# Changing a minibinder against copper resistance protein C

The target was copper resistance protein C from Methylococcales, possibly a single domain of the full protein.

Target sequence: MKFNFHKIVLSLVMLSPLMAIHQLHAEGVLLAGQPQDNAVINNFDGKISLSFSGNVSERTPSLLVVDSKGTRVDNKDVTLEIGPRSKLMATTPKLSAGAYVIRYRVVTEDGLIVSGIRRFTIKN

The starting design was a minibinder of 78 residues.

Starting sequence: DDEDEEDLIFDLVDEIMDEIVRLLMRGKFDEQALRDIIENAVNRFEEVSELNVVVYVFFPDGDGKYYEIHITIEAEDQ

Here is the predicted structure of the unmutated complex.
Amino acid sequence: MKFNFHKIVLSLVMLSPLMAIHQLHAEGVLLAGQPQDNAVINNFDGKISLSFSGNVSERTPSLLVVDSKGTRVDNKDVTLEIGPRSKLMATTPKLSAGAYVIRYRVVTEDGLIVSGIRRFTIKN
Amino acid sequence: DDEDEEDLIFDLVDEIMDEIVRLLMRGKFDEQALRDIIENAVNRFEEVSELNVVVYVFFPDGDGKYYEIHITIEAEDQ
């Protein structure tokens, strides 16, 4: 079994413990997300929500969904609910079976720009 | 000016994320491709923005799964 580069990237994050502690509180997606990370869904209801562990800025939140062909398939209706656990919400039309990526970008209260993806699969 | 710099950083993030998603959907995403995406985007950005940036990448899912990728960017004056 070989060590691979992904473990090295994780180690780099851990080599900055003060930064890692603050990042854990600032990332936000860890509390709840629908679809869940790596979810396999039979009856997707077209609702996406990402909850953050803290408050995020109202400035220019972004969320989009991309299908396996690289086509954006969400309704372009992202909204942000402000609070101690801010939430991004969005919808999609009815989607076919396949692999999908949720892509998001937010700004933390500290002014950090954070972006991420979550993958999910729809099965009929 | 701060808003202008923020817009440039958003463009940098979006460029990196576009390339990541494109390779993931094509089944061609790996560790080296990620390094190449980030290095190329940062080098172009630092040439035109008068900012230095550090890109932090975090994989909560562990080895080889890429179900979730987090990117954080910090910028400072050159």

The site lay on the target's β-sheet. The binder's second strand paired with the target strand from Ile113 to Arg119, while its first helix covered a face bearing Val101, Arg103, Arg105 and Val107. Nothing here was measured; all structures and outcomes are predictions.

Each trial changed the parent, the best design so far, and was compared with it. Changed residues are always the binder's, and the partners they touched are the target's.

## Trial 1: phenylalanine 10 to tyrosine, aspartate 18 to glutamate

In the first helix, Phe10 packed against target Thr60, Arg105, Val107 and Ile113, and Asp18 formed a salt bridge with Arg103. Predicted affinity after these changes was essentially unchanged, so the parent stayed. Tyrosine kept the same partners, suggesting room for a hydroxyl, while Glu18 only grazed Arg103.

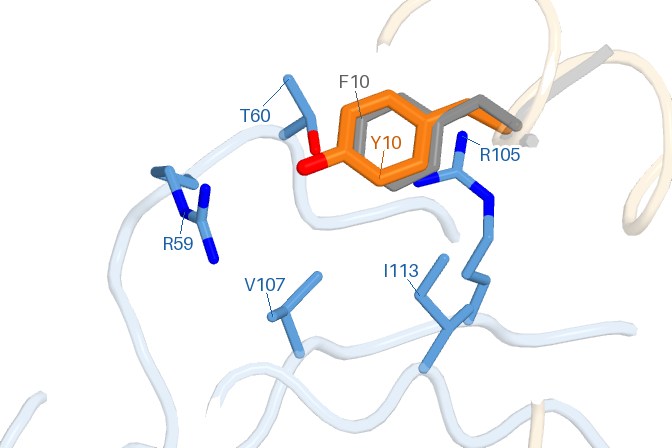
Phenylalanine 10 to tyrosine beside target Thr60, Arg105, Val107 and Ile113, with the old side chain gray, the new orange and the target blue. Each close-up shows one of several predicted models, with close polar atoms joined by dashes; the description keeps to bonds found in a majority of the models.

## Trial 2: tyrosine 67 to phenylalanine, histidine 70 to arginine

In the second strand, Tyr67 touched target Asn38 and paired backbones with Arg119; His70 made only glancing contacts. Relative to the parent, modelled affinity was maintained. The pose shifted, putting Phe67 against Ile117 and Arg70 against Leu112 and Val114. Binder Glu68 lost its salt bridge to target Arg118, so gains and losses may have cancelled.

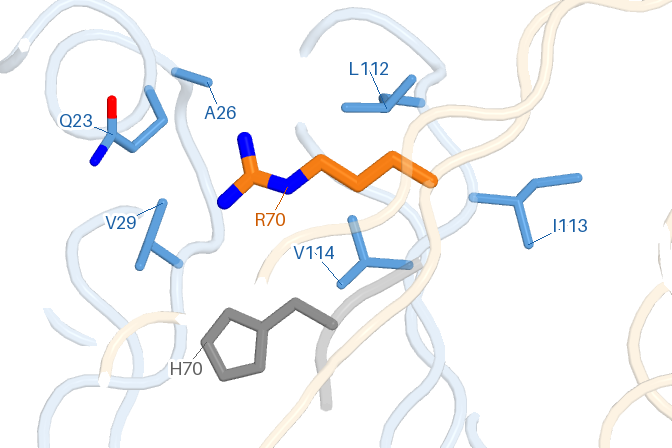
Histidine 70 to arginine near target Leu112 and Val114, with the old binder laid onto the new pose.

## Trial 3: phenylalanine 10 to methionine, isoleucine 71 to glutamate

Phe10 occupied its patch around target Ile113, and Ile71 paired backbones with Ser115. Against the parent, predicted binding was weaker. In a different pose, Met10 lost Thr60 and Glu71 had no lasting contact. Glutamate favors strands less than isoleucine does, which may have loosened the pairing.

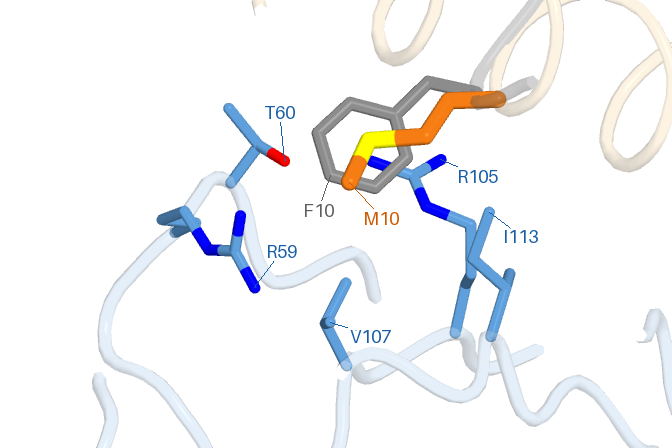
Phenylalanine 10 to methionine beside target Thr60, Arg105, Val107 and Ile113.

## Trial 4: methionine 25 to arginine, aspartate 61 to asparagine

Met25, in the first helix, rested on target Asp67, Ser68 and Val101; loop residue Asp61 sat near the like-charged Asp37. The changes left expected binding much as it was. Arg25 hydrogen-bonded to the backbone of Ser68 and Lys69, perhaps making up for lost packing. Asn61 removed the repulsion without evident benefit.

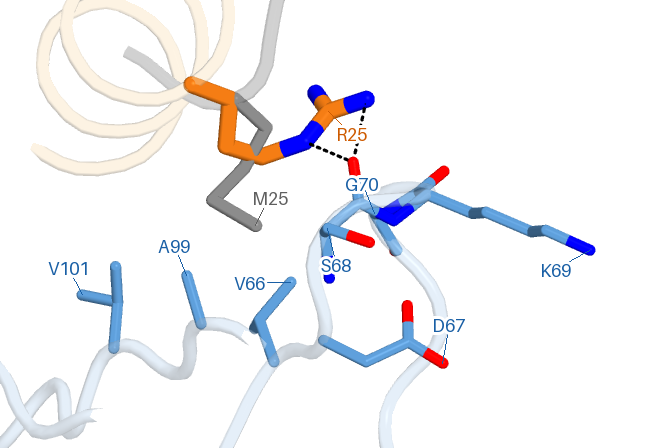
Methionine 25 to arginine near target Asp67, Ser68, Lys69 and Val101.

## Trial 5: phenylalanine 58 to methionine, isoleucine 73 to tryptophan

Phe58, in the first strand, had no lasting target contact, and Ile73 paired backbones with target Ile113. Computed affinity afterwards was about the same. Met58 also stayed clear, while Trp73 traded backbone pairing for packing on Ile113, apparently an even exchange.

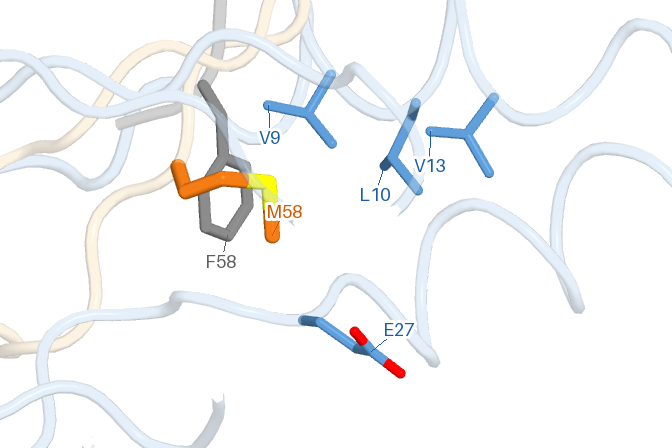
Phenylalanine 58 to methionine near target Val9, Leu10, Val13 and Glu27.

## Trial 6: phenylalanine 10 to glycine, glutamate 74 to glutamine

Phe10 lay against target Arg105 and its neighbors, while loop residue Glu74 brushed Leu112. With the parent as reference, predicted affinity fell sharply. Gly10 scarcely reached the patch, Gln74 still brushed Leu112, and binder Asp14 lost its bridge to target Arg103. Glycine probably both emptied the patch and weakened the helix.

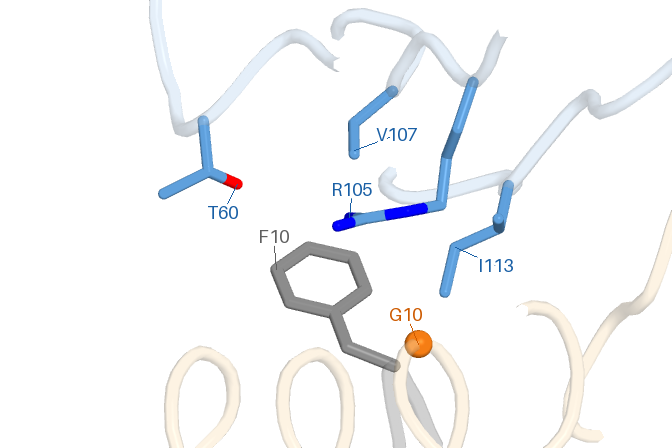
Phenylalanine 10 to glycine beside target Thr60, Arg105, Val107 and Ile113.

## Trial 7: aspartate 14 to alanine, glutamate 31 to glutamine

Asp14, in the first helix, formed salt bridges with target Arg103 and Arg105; Glu31, in the second, had no stable partner. This variant was modelled as weaker than the parent. Ala14 only grazed Arg103, and Gln31 brushed Leu12. The likeliest cost was removing a negative charge from between the arginines.

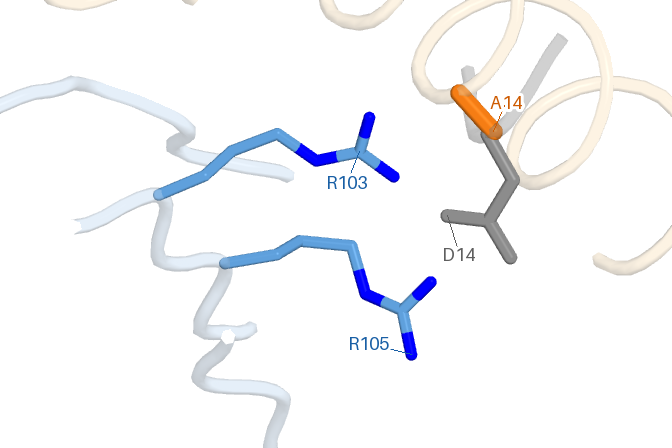
Aspartate 14 to alanine beside target Arg103 and Arg105.

## Trial 8: phenylalanine 10 to leucine, valine 13 to histidine

Phe10 spanned target Thr60, Arg105, Val107 and Ile113, and Val13, a helical turn away, packed on Arg105. The pair weakened predicted binding. Leu10 kept only Arg105 and Ile113, while His13 touched Ile113 and hydrogen-bonded to Ser115. That bond apparently could not offset the reduced coverage and the loss of binder Ile73's backbone pairing.

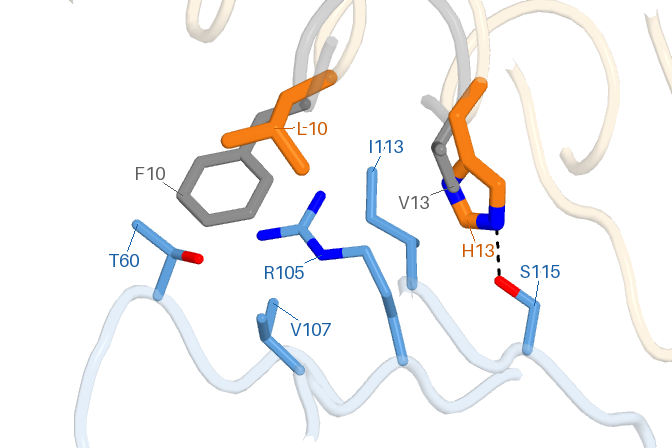
Phenylalanine 10 to leucine and valine 13 to histidine near target Arg105, Ile113 and Ser115.

## Trial 9: phenylalanine 58 to leucine, isoleucine 69 to leucine

Phe58 lacked a steady partner, whereas Ile69 packed and paired backbones with target Ile117. Expected affinity after the changes was roughly unchanged. Leu69 kept only faint contacts, but Leu58 reached target Leu24 and binder Val57 reached target Leu12, possibly compensating.

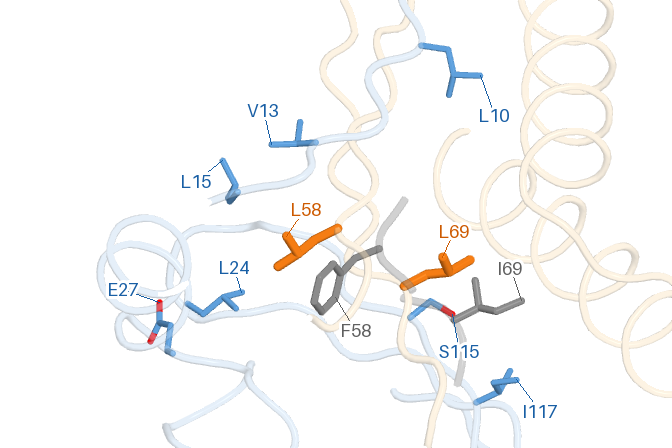
Isoleucine 69 to leucine and phenylalanine 58 to leucine near target Leu24, Ser115 and Ile117.

## Trial 10: leucine 24 to phenylalanine, isoleucine 69 to tyrosine

Binder Leu24, in the first helix, brushed target Ile117 and Arg119, and Ile69 paired with Ile117. Compared with the parent, computed affinity decreased. In a different pose, Phe24 packed on Ile117 and Arg119, while Tyr69 left the target strand for Leu12. Two added rings may have crowded the strand pairing.

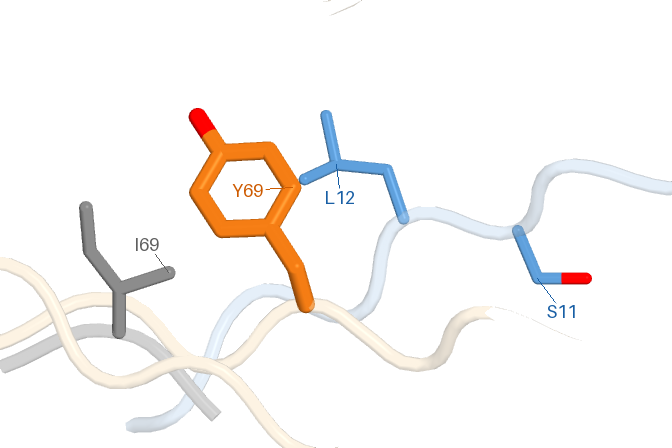
Isoleucine 69 to tyrosine near target Ser11 and Leu12, with the old binder laid onto the new pose.

## Trial 11: methionine 17 to glutamate, aspartate 61 to glutamate

Met17, in the first helix, lay over target Arg103, Ser115 and Gly116, and Asp61 sat near Asp37. Against the parent, predicted binding was much weaker. Glu61 had no lasting contact, while Glu17 gained a salt bridge to Arg103 and a hydrogen bond to Ser115. Burying a charge means stripping away its water, a cost those bonds probably failed to repay.

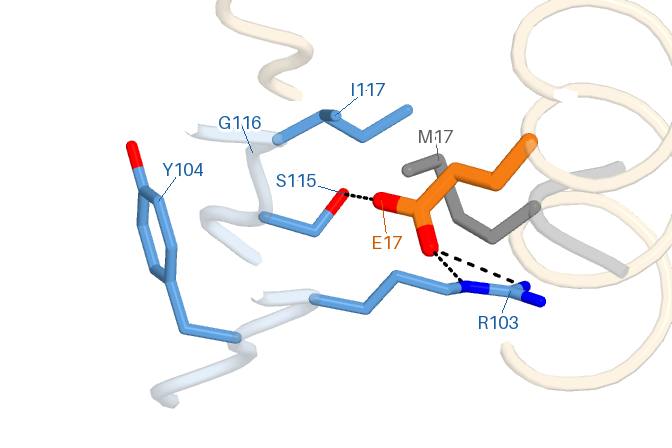
Methionine 17 to glutamate beside target Arg103, Ser115, Gly116 and Ile117.

## Trial 12: aspartate 18 to glutamate, isoleucine 71 to valine

Asp18 bridged to target Arg103, and Ile71 paired backbones with Ser115. The changes strengthened modelled binding, and both were carried forward in the new parent.

Glu18 only grazed Arg103, but the strand pairing slid along: Val71 now paired with target Ile113, and binder Ile69 with Ser115. Binder Glu68 left the like-charged target Asp37 and hydrogen-bonded to Tyr104 and the Leu30 backbone. The smaller, still strand-favoring valine may have eased this slide, though neither change was tried alone.

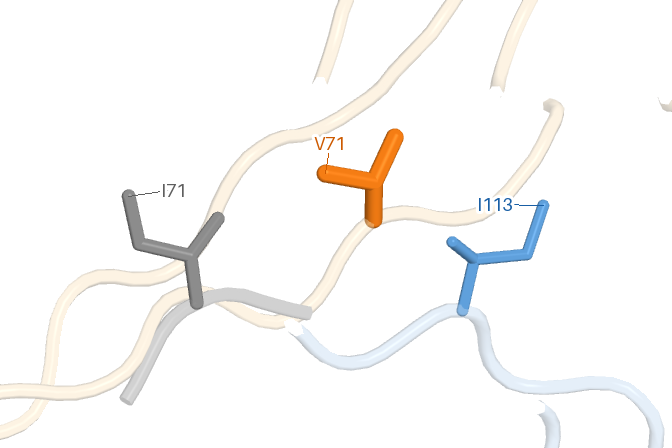
Isoleucine 71 to valine beside target Ile113, with the old binder laid onto the new pose.

## Trial 13: phenylalanine 10 to histidine, valine 13 to tryptophan

Phe10 held its usual patch, and Val13 packed on target Arg105 and Ile113. Predicted affinity after these changes was greatly reduced. No reliable pose emerged, so the new contacts could not be read. A smaller, polar ring beside a bulky tryptophan may have kept the helix from settling.

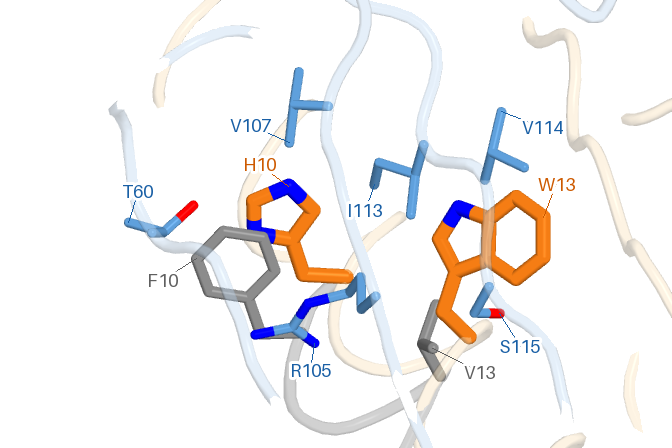
Phenylalanine 10 to histidine and valine 13 to tryptophan near target Arg105, Val107 and Ile113.

## Trial 14: glutamate 31 to proline, phenylalanine 58 to leucine

Glu31 brushed target Leu12, and Phe58 had no stable partner. Relative to the parent, expected affinity decreased. Pro31 made only faint contacts, while Leu58 packed on target Leu15 and Leu24. Binder Glu68 lost its bond to target Leu30. Since Leu58 was tolerated in trial 9, proline may have disturbed the second helix.

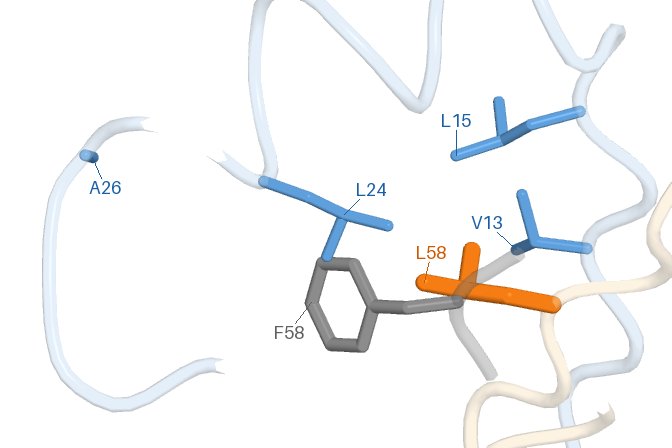
Phenylalanine 58 to leucine near target Leu15 and Leu24.

## Trial 15: leucine 34 to glutamine, valine 57 to isoleucine

Leu34, in the second helix, had no lasting target contact; Val57, in the first strand, grazed Ser11 and Leu12. The variant was computed to bind more weakly than the parent. Neither new residue held a contact, so direct interactions explained little, though binder Glu68 again lost target Leu30. Glutamine may have upset the binder's internal packing.

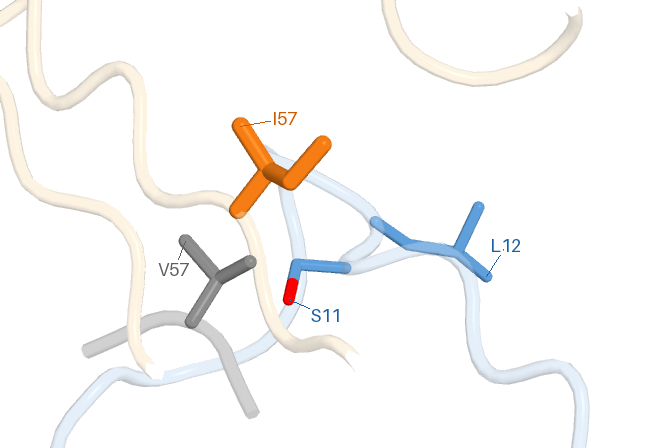
Valine 57 to isoleucine near target Ser11 and Leu12.

## Trial 16: phenylalanine 10 to methionine, glutamate 74 to tyrosine

Phe10 covered its patch, and Glu74 now formed a salt bridge with target Lys7. The pair weakened predicted binding. Met10 lost Val107, and Tyr74 found no steady partner. As in trial 3, flexible methionine seemed a poor substitute for the ring, although the lost bridge could also have mattered.

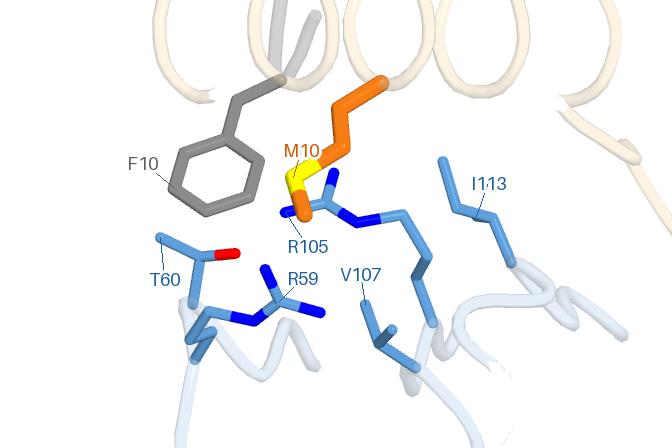
Phenylalanine 10 to methionine among target Thr60, Arg105, Val107 and Ile113.

## Trial 17: valine 57 to isoleucine, lysine 65 to serine

Val57 grazed target Ser11 and Leu12, and Lys65, in the second strand, made a backbone hydrogen bond with Arg119. Modelled affinity afterwards was about the same, and neither change was kept. Ile57 stayed clear, while Ser65 retained the backbone bond and added a hydrogen bond to Asn38. Lysine's long side chain seemed dispensable.

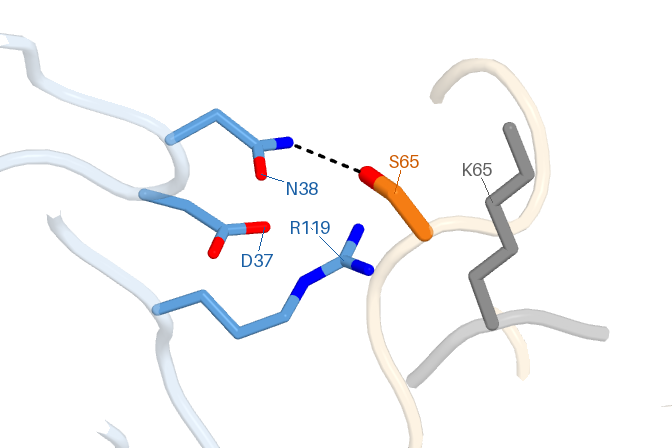
Lysine 65 to serine near target Asp37, Asn38 and Arg119.

## Trial 18: lysine 65 to serine, tyrosine 67 to phenylalanine

Lys65 bonded through its backbone to target Arg119, and Tyr67 packed on Ile117. With the parent as reference, predicted affinity increased, and both changes passed into the new parent.

Ser65 packed on target Tyr104, and Phe67 added backbone pairing with Ile117. Binder Asp63 reached target Ala32 and Arg118, and binder Val57 met target Ile21. Shedding a positive charge and a hydroxyl may have let this end settle against the arginine-bearing strand. Each change had appeared in a neutral pair before, so neither could take sole credit.

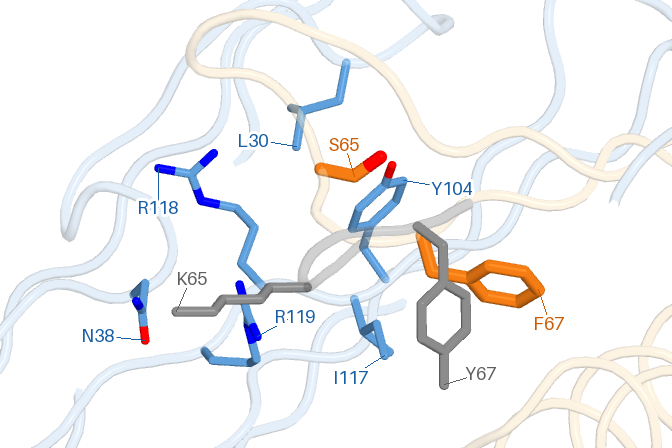
Tyrosine 67 to phenylalanine and lysine 65 to serine near target Tyr104, Ile117, Arg118 and Arg119.

## Trial 19: isoleucine 69 to methionine, histidine 70 to arginine

Ile69 paired backbones with target Ser115, and His70 packed on Leu112 and Val114. Against the parent, expected binding was far weaker. Both new residues kept those contacts, which therefore did not explain the drop. The pose shifted, however, and binder Val57, Pro60 and Asp63 lost packing on the target, suggesting an indirect cost.

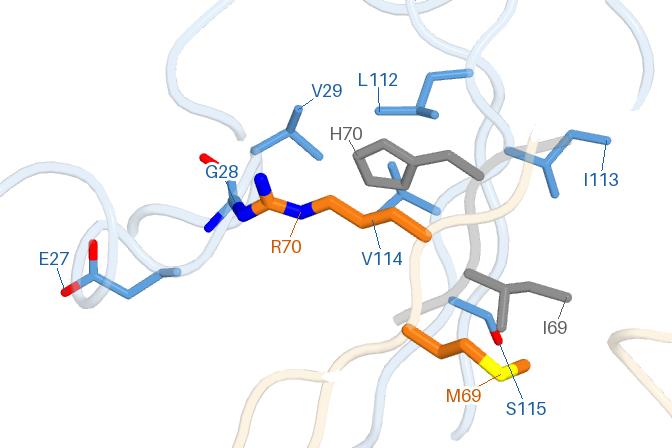
Histidine 70 to arginine and isoleucine 69 to methionine near target Leu112, Val114 and Ser115.

## The final design

The best design came from trial 18. It carried aspartate 18 to glutamate, lysine 65 to serine, tyrosine 67 to phenylalanine and isoleucine 71 to valine. Its interface was modelled with confidence, and it was predicted to bind far better than the start.

Final sequence: DDEDEEDLIFDLVDEIMEEIVRLLMRGKFDEQALRDIIENAVNRFEEVSELNVVVYVFFPDGDGSYFEIHVTIEAEDQ

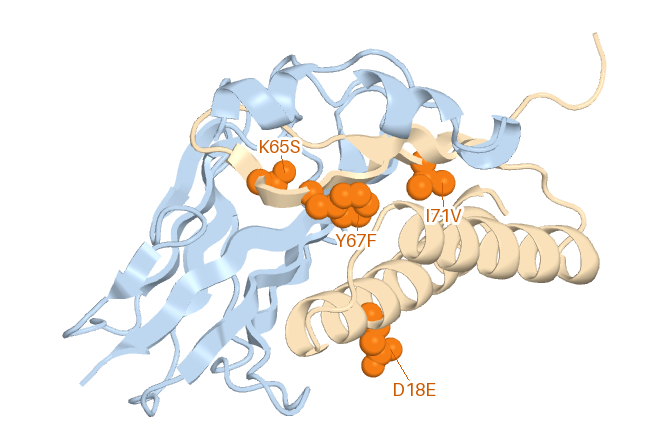
The whole final complex, with the target pale blue, the binder pale orange and side chains that differ from the start as orange spheres.

## What the predictions favor against this target

Because changes came in pairs, these preferences remain inferences. On the binder's first helix, the predictions favored phenylalanine or tyrosine at position 10, covering target Thr60, Arg105, Val107 and Ile113. They also favored a compact nonpolar residue at 13, an acid at 14 facing the target's arginines, and methionine at 17 over target Ser115 and Gly116.

On the second strand, they favored backbone pairing from target Ile113 to Ile117, with binder Phe67, Ile69 and Val71, and a small serine at 65. Binder Glu68 bonded to target Tyr104 and the nearby backbone, while binder Asp63 met target Arg118.

The changes to avoid were those in variants predicted to bind more weakly: smaller or nonaromatic residues at binder position 10, bulky rings at 13, loss of the acid at 14, a charge at 17 or 71, tyrosine or methionine at 69, and proline or glutamine at 31 and 34 of the second helix.